The target is the DUF2845 domain-containing protein of Atopomonas hussainii.

Target sequence: MKAIPLSLTLLAGLLMASQAHAMRCGSKLVNEGDLAFEVLERCGEPKSRDIVGYTLSYDQRREFKIEEWIYGPKSGVYYILNFEGTRLHRIETRRKQ

Starting nanobody, numbered sequentially along the chain: QVQLQESGGGLVQAGGSLRLSCAASGRTSSSFIMAWFRQTPGKEREFVAAIRLSSGRALYADSVKGRLTISRGNAKNTVSLQMNVLKPDDTAVYYCAAFPPGRRSSKVYWGQGTQVTVSS

In silico complex, binder last:
Amino acid sequence: MKAIPLSLTLLAGLLMASQAHAMRCGSKLVNEGDLAFEVLERCGEPKSRDIVGYTLSYDQRREFKIEEWIYGPKSGVYYILNFEGTRLHRIETRRKQ
Amino acid sequence: QVQLQESGGGLVQAGGSLRLSCAASGRTSSSFIMAWFRQTPGKEREFVAAIRLSSGRALYADSVKGRLTISRGNAKNTVSLQMNVLKPDDTAVYYCAAFPPGRRSSKVYWGQGTQVTVSS
């Protein structure tokens, strides 16, 4: 039985991807893939911003900054936003102690 | 790839107006976001305004709301920044930027910049 419809497989994959991390700022959402200036305008200045590394090009030169922005606490949760260059690549959460 | 050319900069007295224009050429599409940033010596480039080409939806920095207006230009792949009630603090090199679509895309295309000088 190898005839799983391609549409069902794609839908399951999309649902898993669409449940990736997001952060709410008022009535607006910030999602992975958003641009840094969009995040700032939707959410304001983060509690902290730090350069935590750089991506490297194939010739080992610095290509893009990796920045960590921290928001919160929001309902007991801190949000850690990881940017590569101007693009939000990852949202992580940590519970306030 | 994508080339951006700014125009419209110059010298203006405080309270005056200028209109900047940016023309994009090369591999562009309506899925791009186009933006204006500005820079004074010794500082990082500061976001001013952005527009999504497909929808015309605009986003502004708080420092410029009500004074600056970004819009799609009359010519294809052109955006403009109408700058009103200019202040000496608006003096900067203004850069056009283009952000291609794509969740993982960190590429940004920049123009060469146009000087805006606001005298008191």
């Amino acid at each position: 039985m190898k005839a799983i419809p391609l549409s069902l497989t794609l839908l399951a994959g999309l649902l898993m991807a669409s449940q990736a991390h997001a952060m709410r700022c008022g009535s607006k959402l910030v999602n992975e893939g958003d641009l840094a200036f969009e995040v700032l305008e939707r959410c304001g200045e983060p509690k902290s911003r730090d350069i935590v590394g750089y991506t490297l090009s194939y010739d080992q030169r610095r290509e893009f900054k990796i920045e960590e922005w921290i928001y919160g606490p929001k309902s007991g949760v801190y949000y850690i936003l990881n940017f590569e260059g101007t693009r939000l690549h990852r949202i992580e959460t940590r519970r306030k102690q | 790839q994508v080339q951006l050319q700014e125009s419209g900069g110059g010298l203006v007295q405080a309270g005056g107006s200028l209109r900047l224009s940016c023309a994009a050429s090369g591999r562009t599409s309506s899925s791009f976001i186009m933006a204006w940033f500005r820079q004074t010596p010794g500082k990082e480039r500061e976001f001013v305004a952005a527009i999504r080409l497909s929808s015309g939806r605009a986003l502004y920095a708080d420092s410029v709301k009500g004074r600056l207006t970004i819009s799609r230009g009359n010519a294809k792949n052109t955006v403009s920044l109408q700058m009103n009630v200019l202040k000496p603090d608006d003096t900067a090199v203004y850069y056009c930027a283009a952000f291609p679509p794509g969740r993982r895309s960190s590429k940004v295309y920049w123009g060469q910049g146009t000087q805006v000088t606001v005298s008191s």

All structures and outcomes here are computed predictions, and none has been measured.

The starting nanobody is the first template, the design that a mutant is built on and compared with. S106D changes a CDR3 serine that only grazes target F64. The predicted effect is negative. The mutant cannot be placed on the target with confidence, perhaps because the new carboxylate would sit near the like charge of target E84.

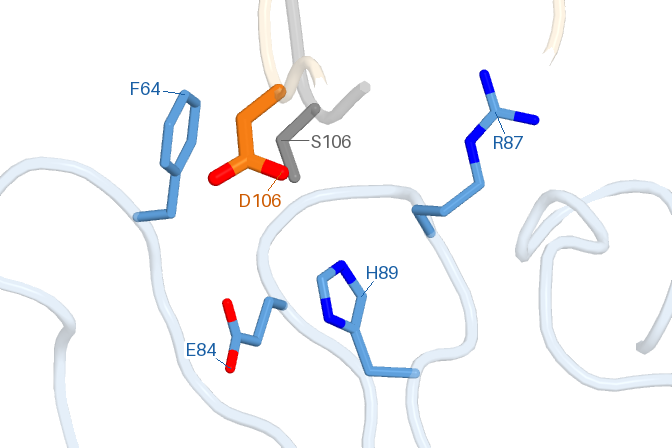
S106D laid onto the template's pose near target F64, E84, R87 and H89, with the old side chain gray, the new one orange and target residues blue. Only one of the repeated predictions is pictured each time, with dashes for its possible hydrogen bonds; some don't hold up in repeat predictions, and the text doesn't count them.

P101M replaces a CDR3 proline that lightly brushes target R87. The modelled interface deteriorates, and no reliable binding mode emerges. Since the proline makes so little contact, its value may lie in restricting the shape of the loop, which a flexible methionine cannot do.

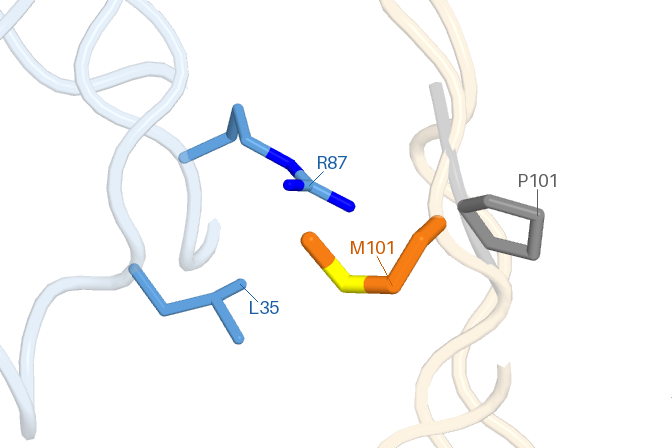
P101M laid onto the template's pose, with target L35 and R87.

G102K+S105G alters two CDR3 residues that both make backbone hydrogen bonds to target R87. The pair is computed to be unfavorable and leaves the binder's position uncertain. Lysine may be repelled by the arginine and glycine may loosen the loop, but their effects cannot be separated.

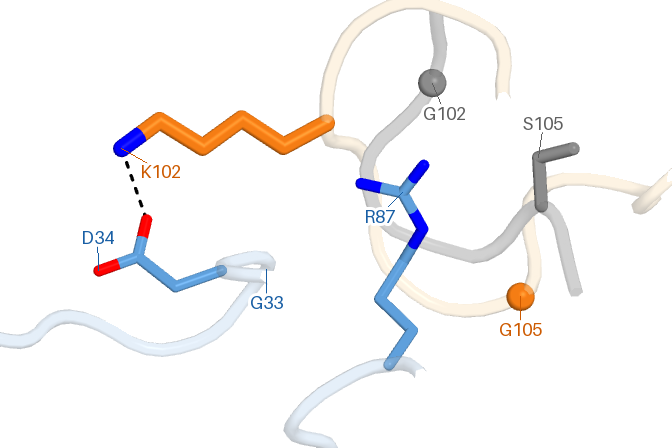
G102K+S105G with target G33, D34 and R87.

In F99R+S105L, CDR3 gives up a phenylalanine that rests against target L35, F37 and T86, along with the serine whose backbone bonds to target R87. The predicted effect is negative, with no dependable pose. Burying a charge in a largely nonpolar patch is a plausible cost, though the leucine may contribute too.

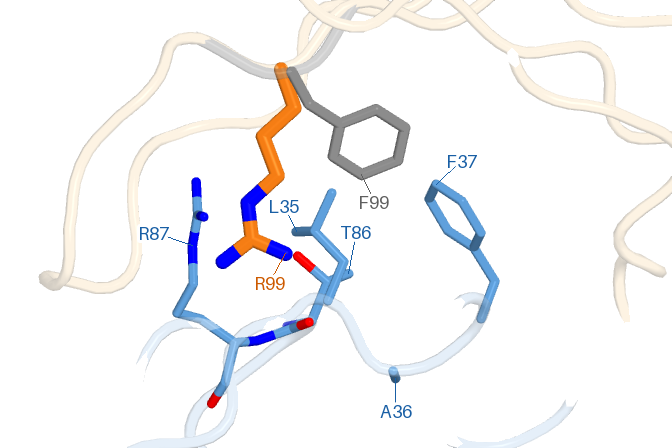
F99R laid onto the template's pose, with target L35, A36, F37, T86 and R87.

R103Y removes a CDR3 arginine that lies against target E32 and hydrogen-bonds to its backbone. This mutation is computed to be unfavorable, and the complex is no longer well defined. A rigid aromatic ring probably cannot reproduce the reach and hydrogen bonding of arginine.

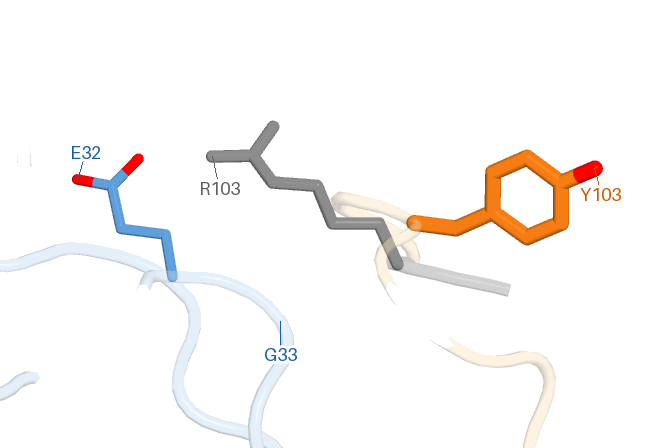
R103Y beside target E32 and G33.

S106I returns to the binder serine at the edge of target F64. The predicted effect is about neutral, and the template stays as it is. Isoleucine does settle against the F64 ring, so a nonpolar side chain fits here, but the added contact brings no clear net gain.

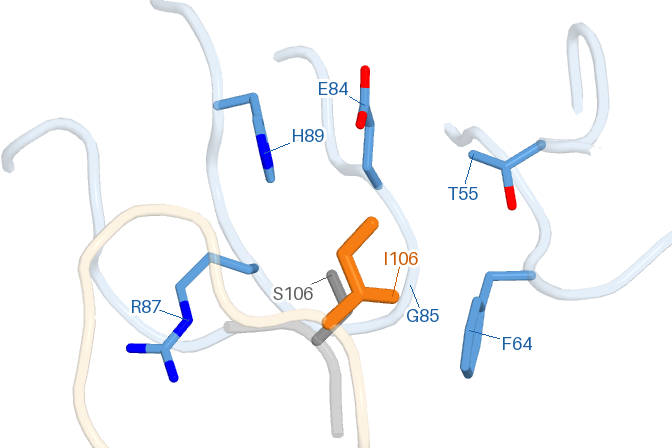
S106I among target T55, F64, E84, G85, R87 and H89.

G102N adds a small polar side chain to the CDR3 glycine whose backbone bonds to target R87. The modelled interface improves greatly, and this mutant becomes the template. The backbone bond persists, while the new contacts appear elsewhere in the loop. Binder R103 forms a salt bridge with target D34, although it also nears the like charge of target R87, and binder S106 now lies against target E84. Asparagine has less backbone freedom than glycine, so it may steady a loop shape that presents these neighbors to the target.

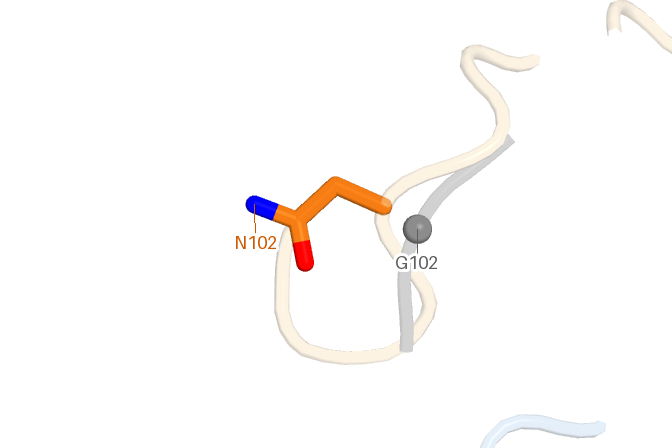
G102N, with no target residue close enough to be drawn.

P100L exchanges another CDR3 residue with a backbone hydrogen bond to target R87. The predicted effect is strongly negative. No trustworthy pose remains, which suggests that the proline ring helps hold the main chain where that bond can form.

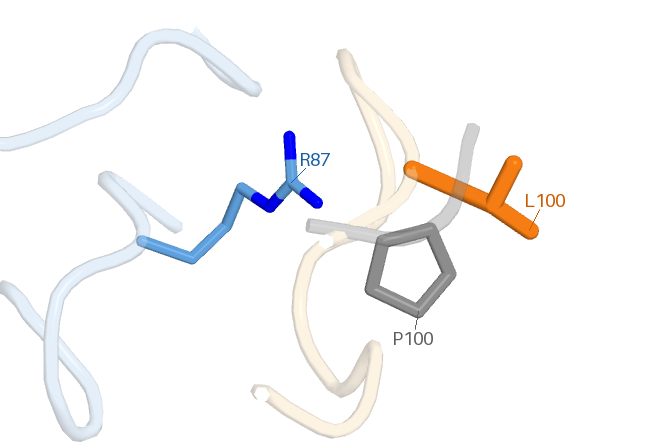
P100L laid onto the template's pose, with target R87.

F99Y+S106D changes both the binder phenylalanine that covers target L35, F37 and T86 and the serine at 106. In this template, that serine contacts target F64 and E84 and hydrogen-bonds to target H89 and the E84 backbone. The combination is computed to be highly unfavorable, and its placement is unresolved. S106D has already done poorly alone, so the tyrosine hydroxyl cannot be singled out as a cause.

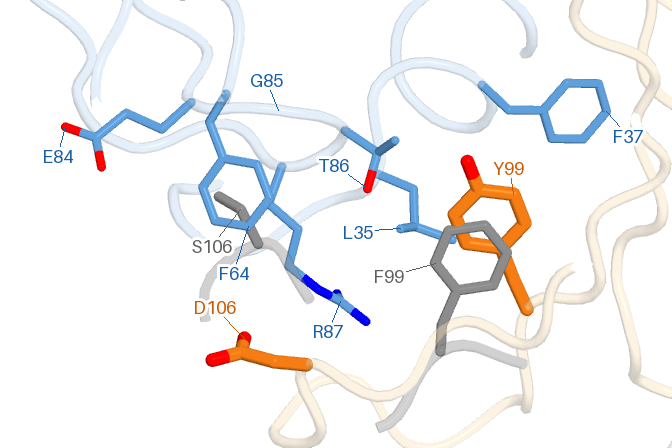
F99Y+S106D with target L35, F37, F64, E84, G85, T86 and R87.

N102R puts a long, positive side chain on the binder residue whose backbone bonds to target R87. The modelled interface deteriorates sharply, leaving no convincing binding mode. Extra bulk or positive charge near binder R103 and target R87 may disturb the loop, which would also fit the earlier mutant with lysine here.

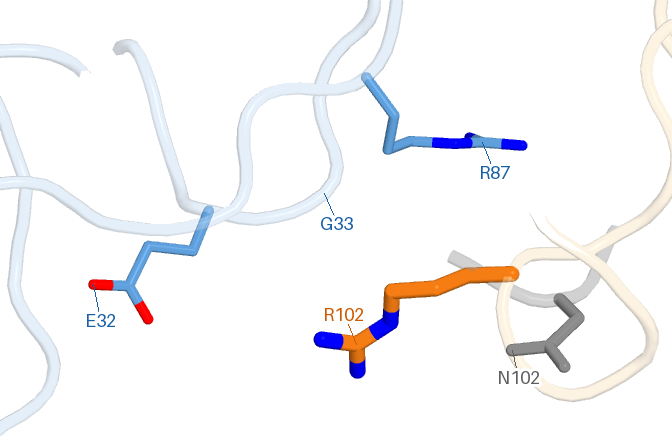
N102R laid onto the template's pose, with target E32, G33 and R87.

V108Q replaces a CDR3 valine in marginal contact with target T86. Its predicted effect is very negative. The binder shifts, and the glutamine only skims target F64, E84, G85 and T86. Binder N102 loses its bond to target R87, binder R103 moves away from that arginine, and binder L59 leaves target E38. Framework E44 and R45 also approach like charges, target E67 and R62 respectively. The valine may therefore matter more for positioning the loop than for direct contact.

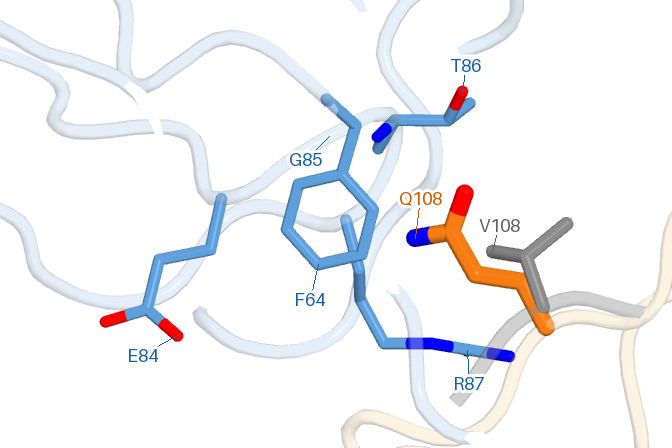
V108Q with the old binder laid onto the new pose, near target F64, E84, G85, T86 and R87.

N102H+R103G changes adjacent CDR3 residues. The asparagine bonds through its backbone to target R87, while the arginine, itself close to R87, bonds to the backbone of target E32, rests on G33 and pairs with D34. The modelled interface deteriorates severely, and no pose can be assigned with confidence. Glycine cannot supply the salt bridge, a likely cost, but the histidine's share is unknown.

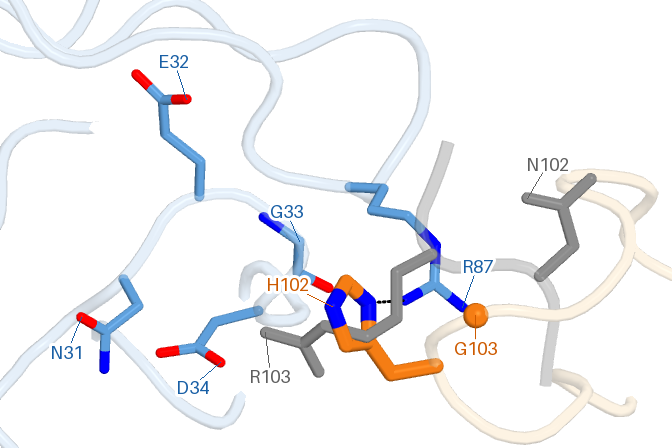
N102H+R103G with target N31, E32, G33, D34 and R87.

R103Q changes only the binder arginine that spans target E32, G33 and D34. It is computed to be very unfavorable, again without a settled pose. Glutamine can donate hydrogen bonds but is shorter and uncharged, so this acidic target loop seems to call for the length and charge of arginine.

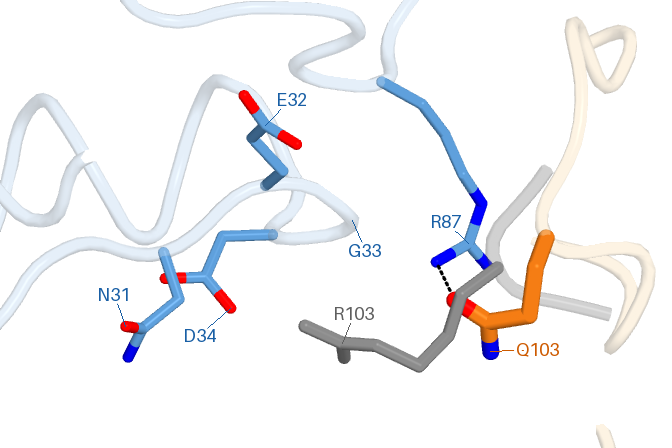
R103Q beside target N31, E32, G33, D34 and R87.

L59I alters a CDR2 leucine that sits against F37, E38 and E41 on a target helix. The predicted effect is positive, and the mutation joins G102N in the template. Isoleucine keeps the contacts with target E38 and E41, while binder I33 now meets target F37 in its place. Branching closer to the backbone may let the surrounding side chains fit the helix better while keeping the site nonpolar.

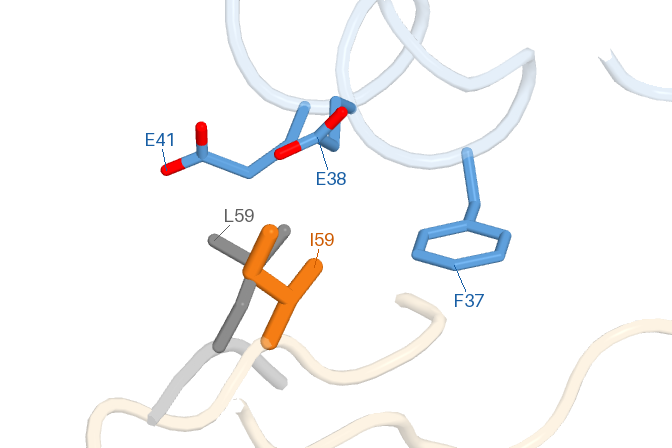
L59I with target F37, E38 and E41.

A58T+F99I changes a CDR2 alanine with no consistent target contact and the CDR3 phenylalanine lying on target L35, F37 and T86. The modelled interface improves, and both mutations enter the template. Binder T58 just reaches target E41, and binder I99 covers target L35 and F37 but not T86. Contact with target F37 also passes from binder I33 back to I59. A more compact hydrophobic residue at 99 may suit this patch, but neither mutation is tested alone, so the gain belongs to the pair.

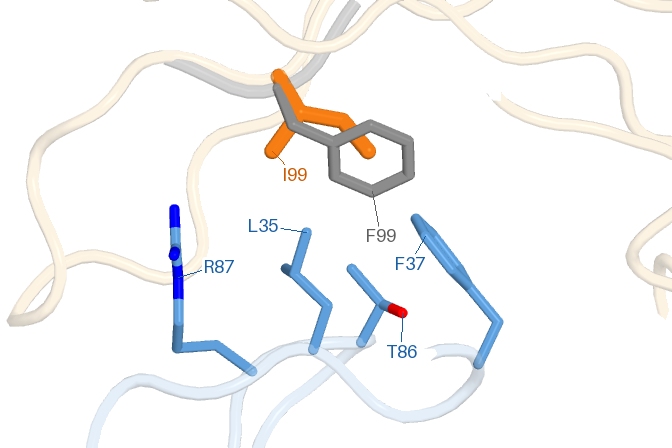
F99I with target L35, F37, T86 and R87.

T58Q+I99T revisits the same binder positions, where threonine grazes target E41 and isoleucine rests on target L35 and F37. This pair is computed to be strongly unfavorable and yields no reliable complex. A smaller, polar residue at 99 probably covers the hydrophobic patch poorly, although an effect of the glutamine cannot be excluded.

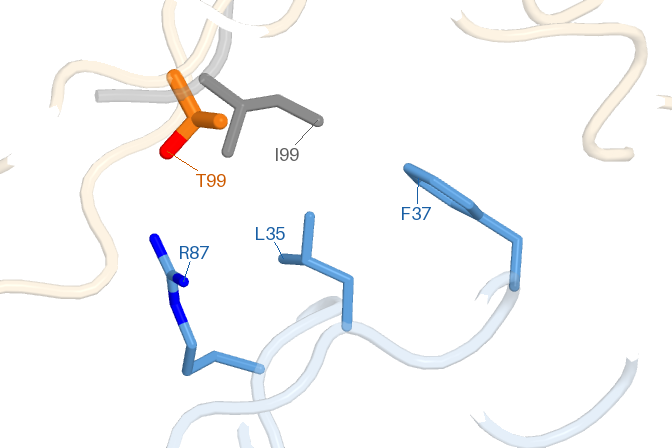
I99T laid onto the template's pose, with target L35, F37 and R87.

I59D swaps the CDR2 isoleucine contacting target F37, E38 and E41 for aspartate. The predicted effect is large and negative, and the binder's placement becomes uncertain. The mutation likely costs nonpolar contact with the aromatic ring while setting a negative charge beside the glutamates.

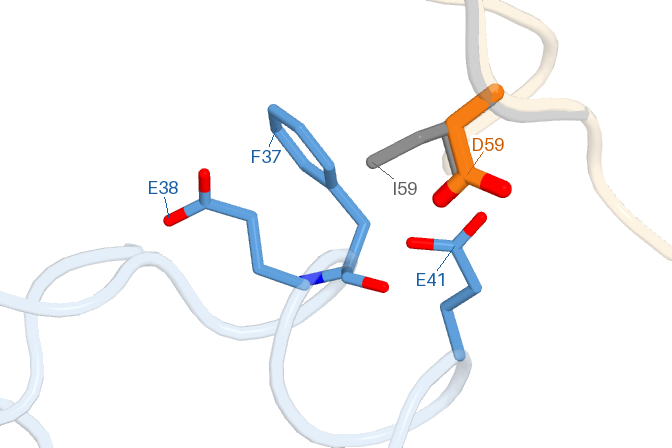
I59D laid onto the template's pose, with target F37, E38 and E41.

I99D makes the same substitution in CDR3, where the isoleucine meets target L35 and F37. The modelled interface deteriorates markedly, with no clear binding mode. A carboxylate would presumably have to shed water against side chains that offer it no hydrogen bonds. That reading agrees with the earlier double mutants carrying arginine, tyrosine or threonine here.

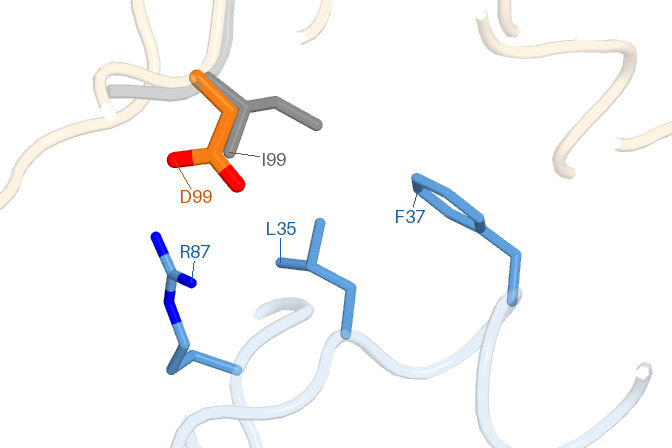
I99D laid onto the template's pose, with target L35, F37 and R87.

S105L, this time alone, replaces the CDR3 serine whose backbone bonds to target R87. It is computed to be highly unfavorable, and no pose is well supported. The contacts do not explain this, since leucine has the same backbone groups, but the loop may need a small or polar side chain here to keep its shape.

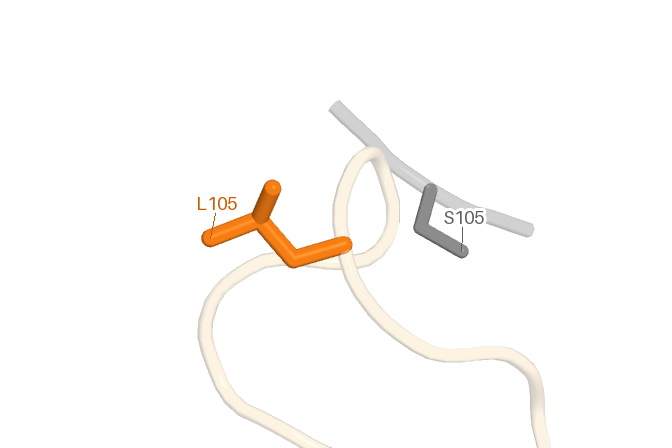
S105L laid onto the template's pose, with no target residue close enough to be drawn.

The best design overall carries A58T+L59I+F99I+G102N. Its interface is predicted with confidence and is computed to be far more favorable than that of the starting nanobody.

Final sequence: QVQLQESGGGLVQAGGSLRLSCAASGRTSSSFIMAWFRQTPGKEREFVAAIRLSSGRTIYADSVKGRLTISRGNAKNTVSLQMNVLKPDDTAVYYCAAIPPNRRSSKVYWGQGTQVTVSS

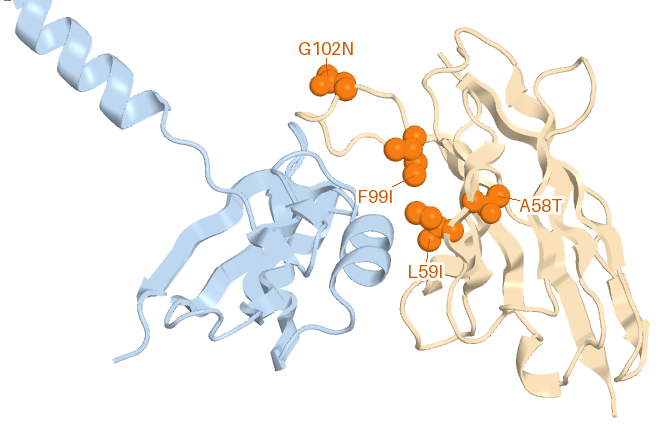
The whole final complex, with the target pale blue, the binder pale orange and the side chains that differ from the start as orange spheres.

Against this target, the predictions favor nonpolar cover for the patch around target L35 and F37. Binder I59 and I99 provide it, together with the binder's own F37, F47 and A50. Isoleucine is the best residue tried at 59 and, in combination with T58, at 99. Around this patch, binder R52 and E44 form salt bridges with target E38 and K65 respectively, though no mutant tests either.

The predictions also favor a CDR3 shaped so that the backbone of P100, N102 and S105 can bond to target R87. That means keeping the prolines at 100 and 101, asparagine at 102, serine at 105 and valine at 108, even where their side chains make little contact. Binder position 103 does best with arginine, which reaches the target's E32 backbone and D34. At 106, serine fits against target F64, E84 and H89, and isoleucine is tolerated in the starting design. The changes to avoid are aspartate at binder 59, 99 or 106, a long positive side chain at 102, leucine at 105 and any loss of R103.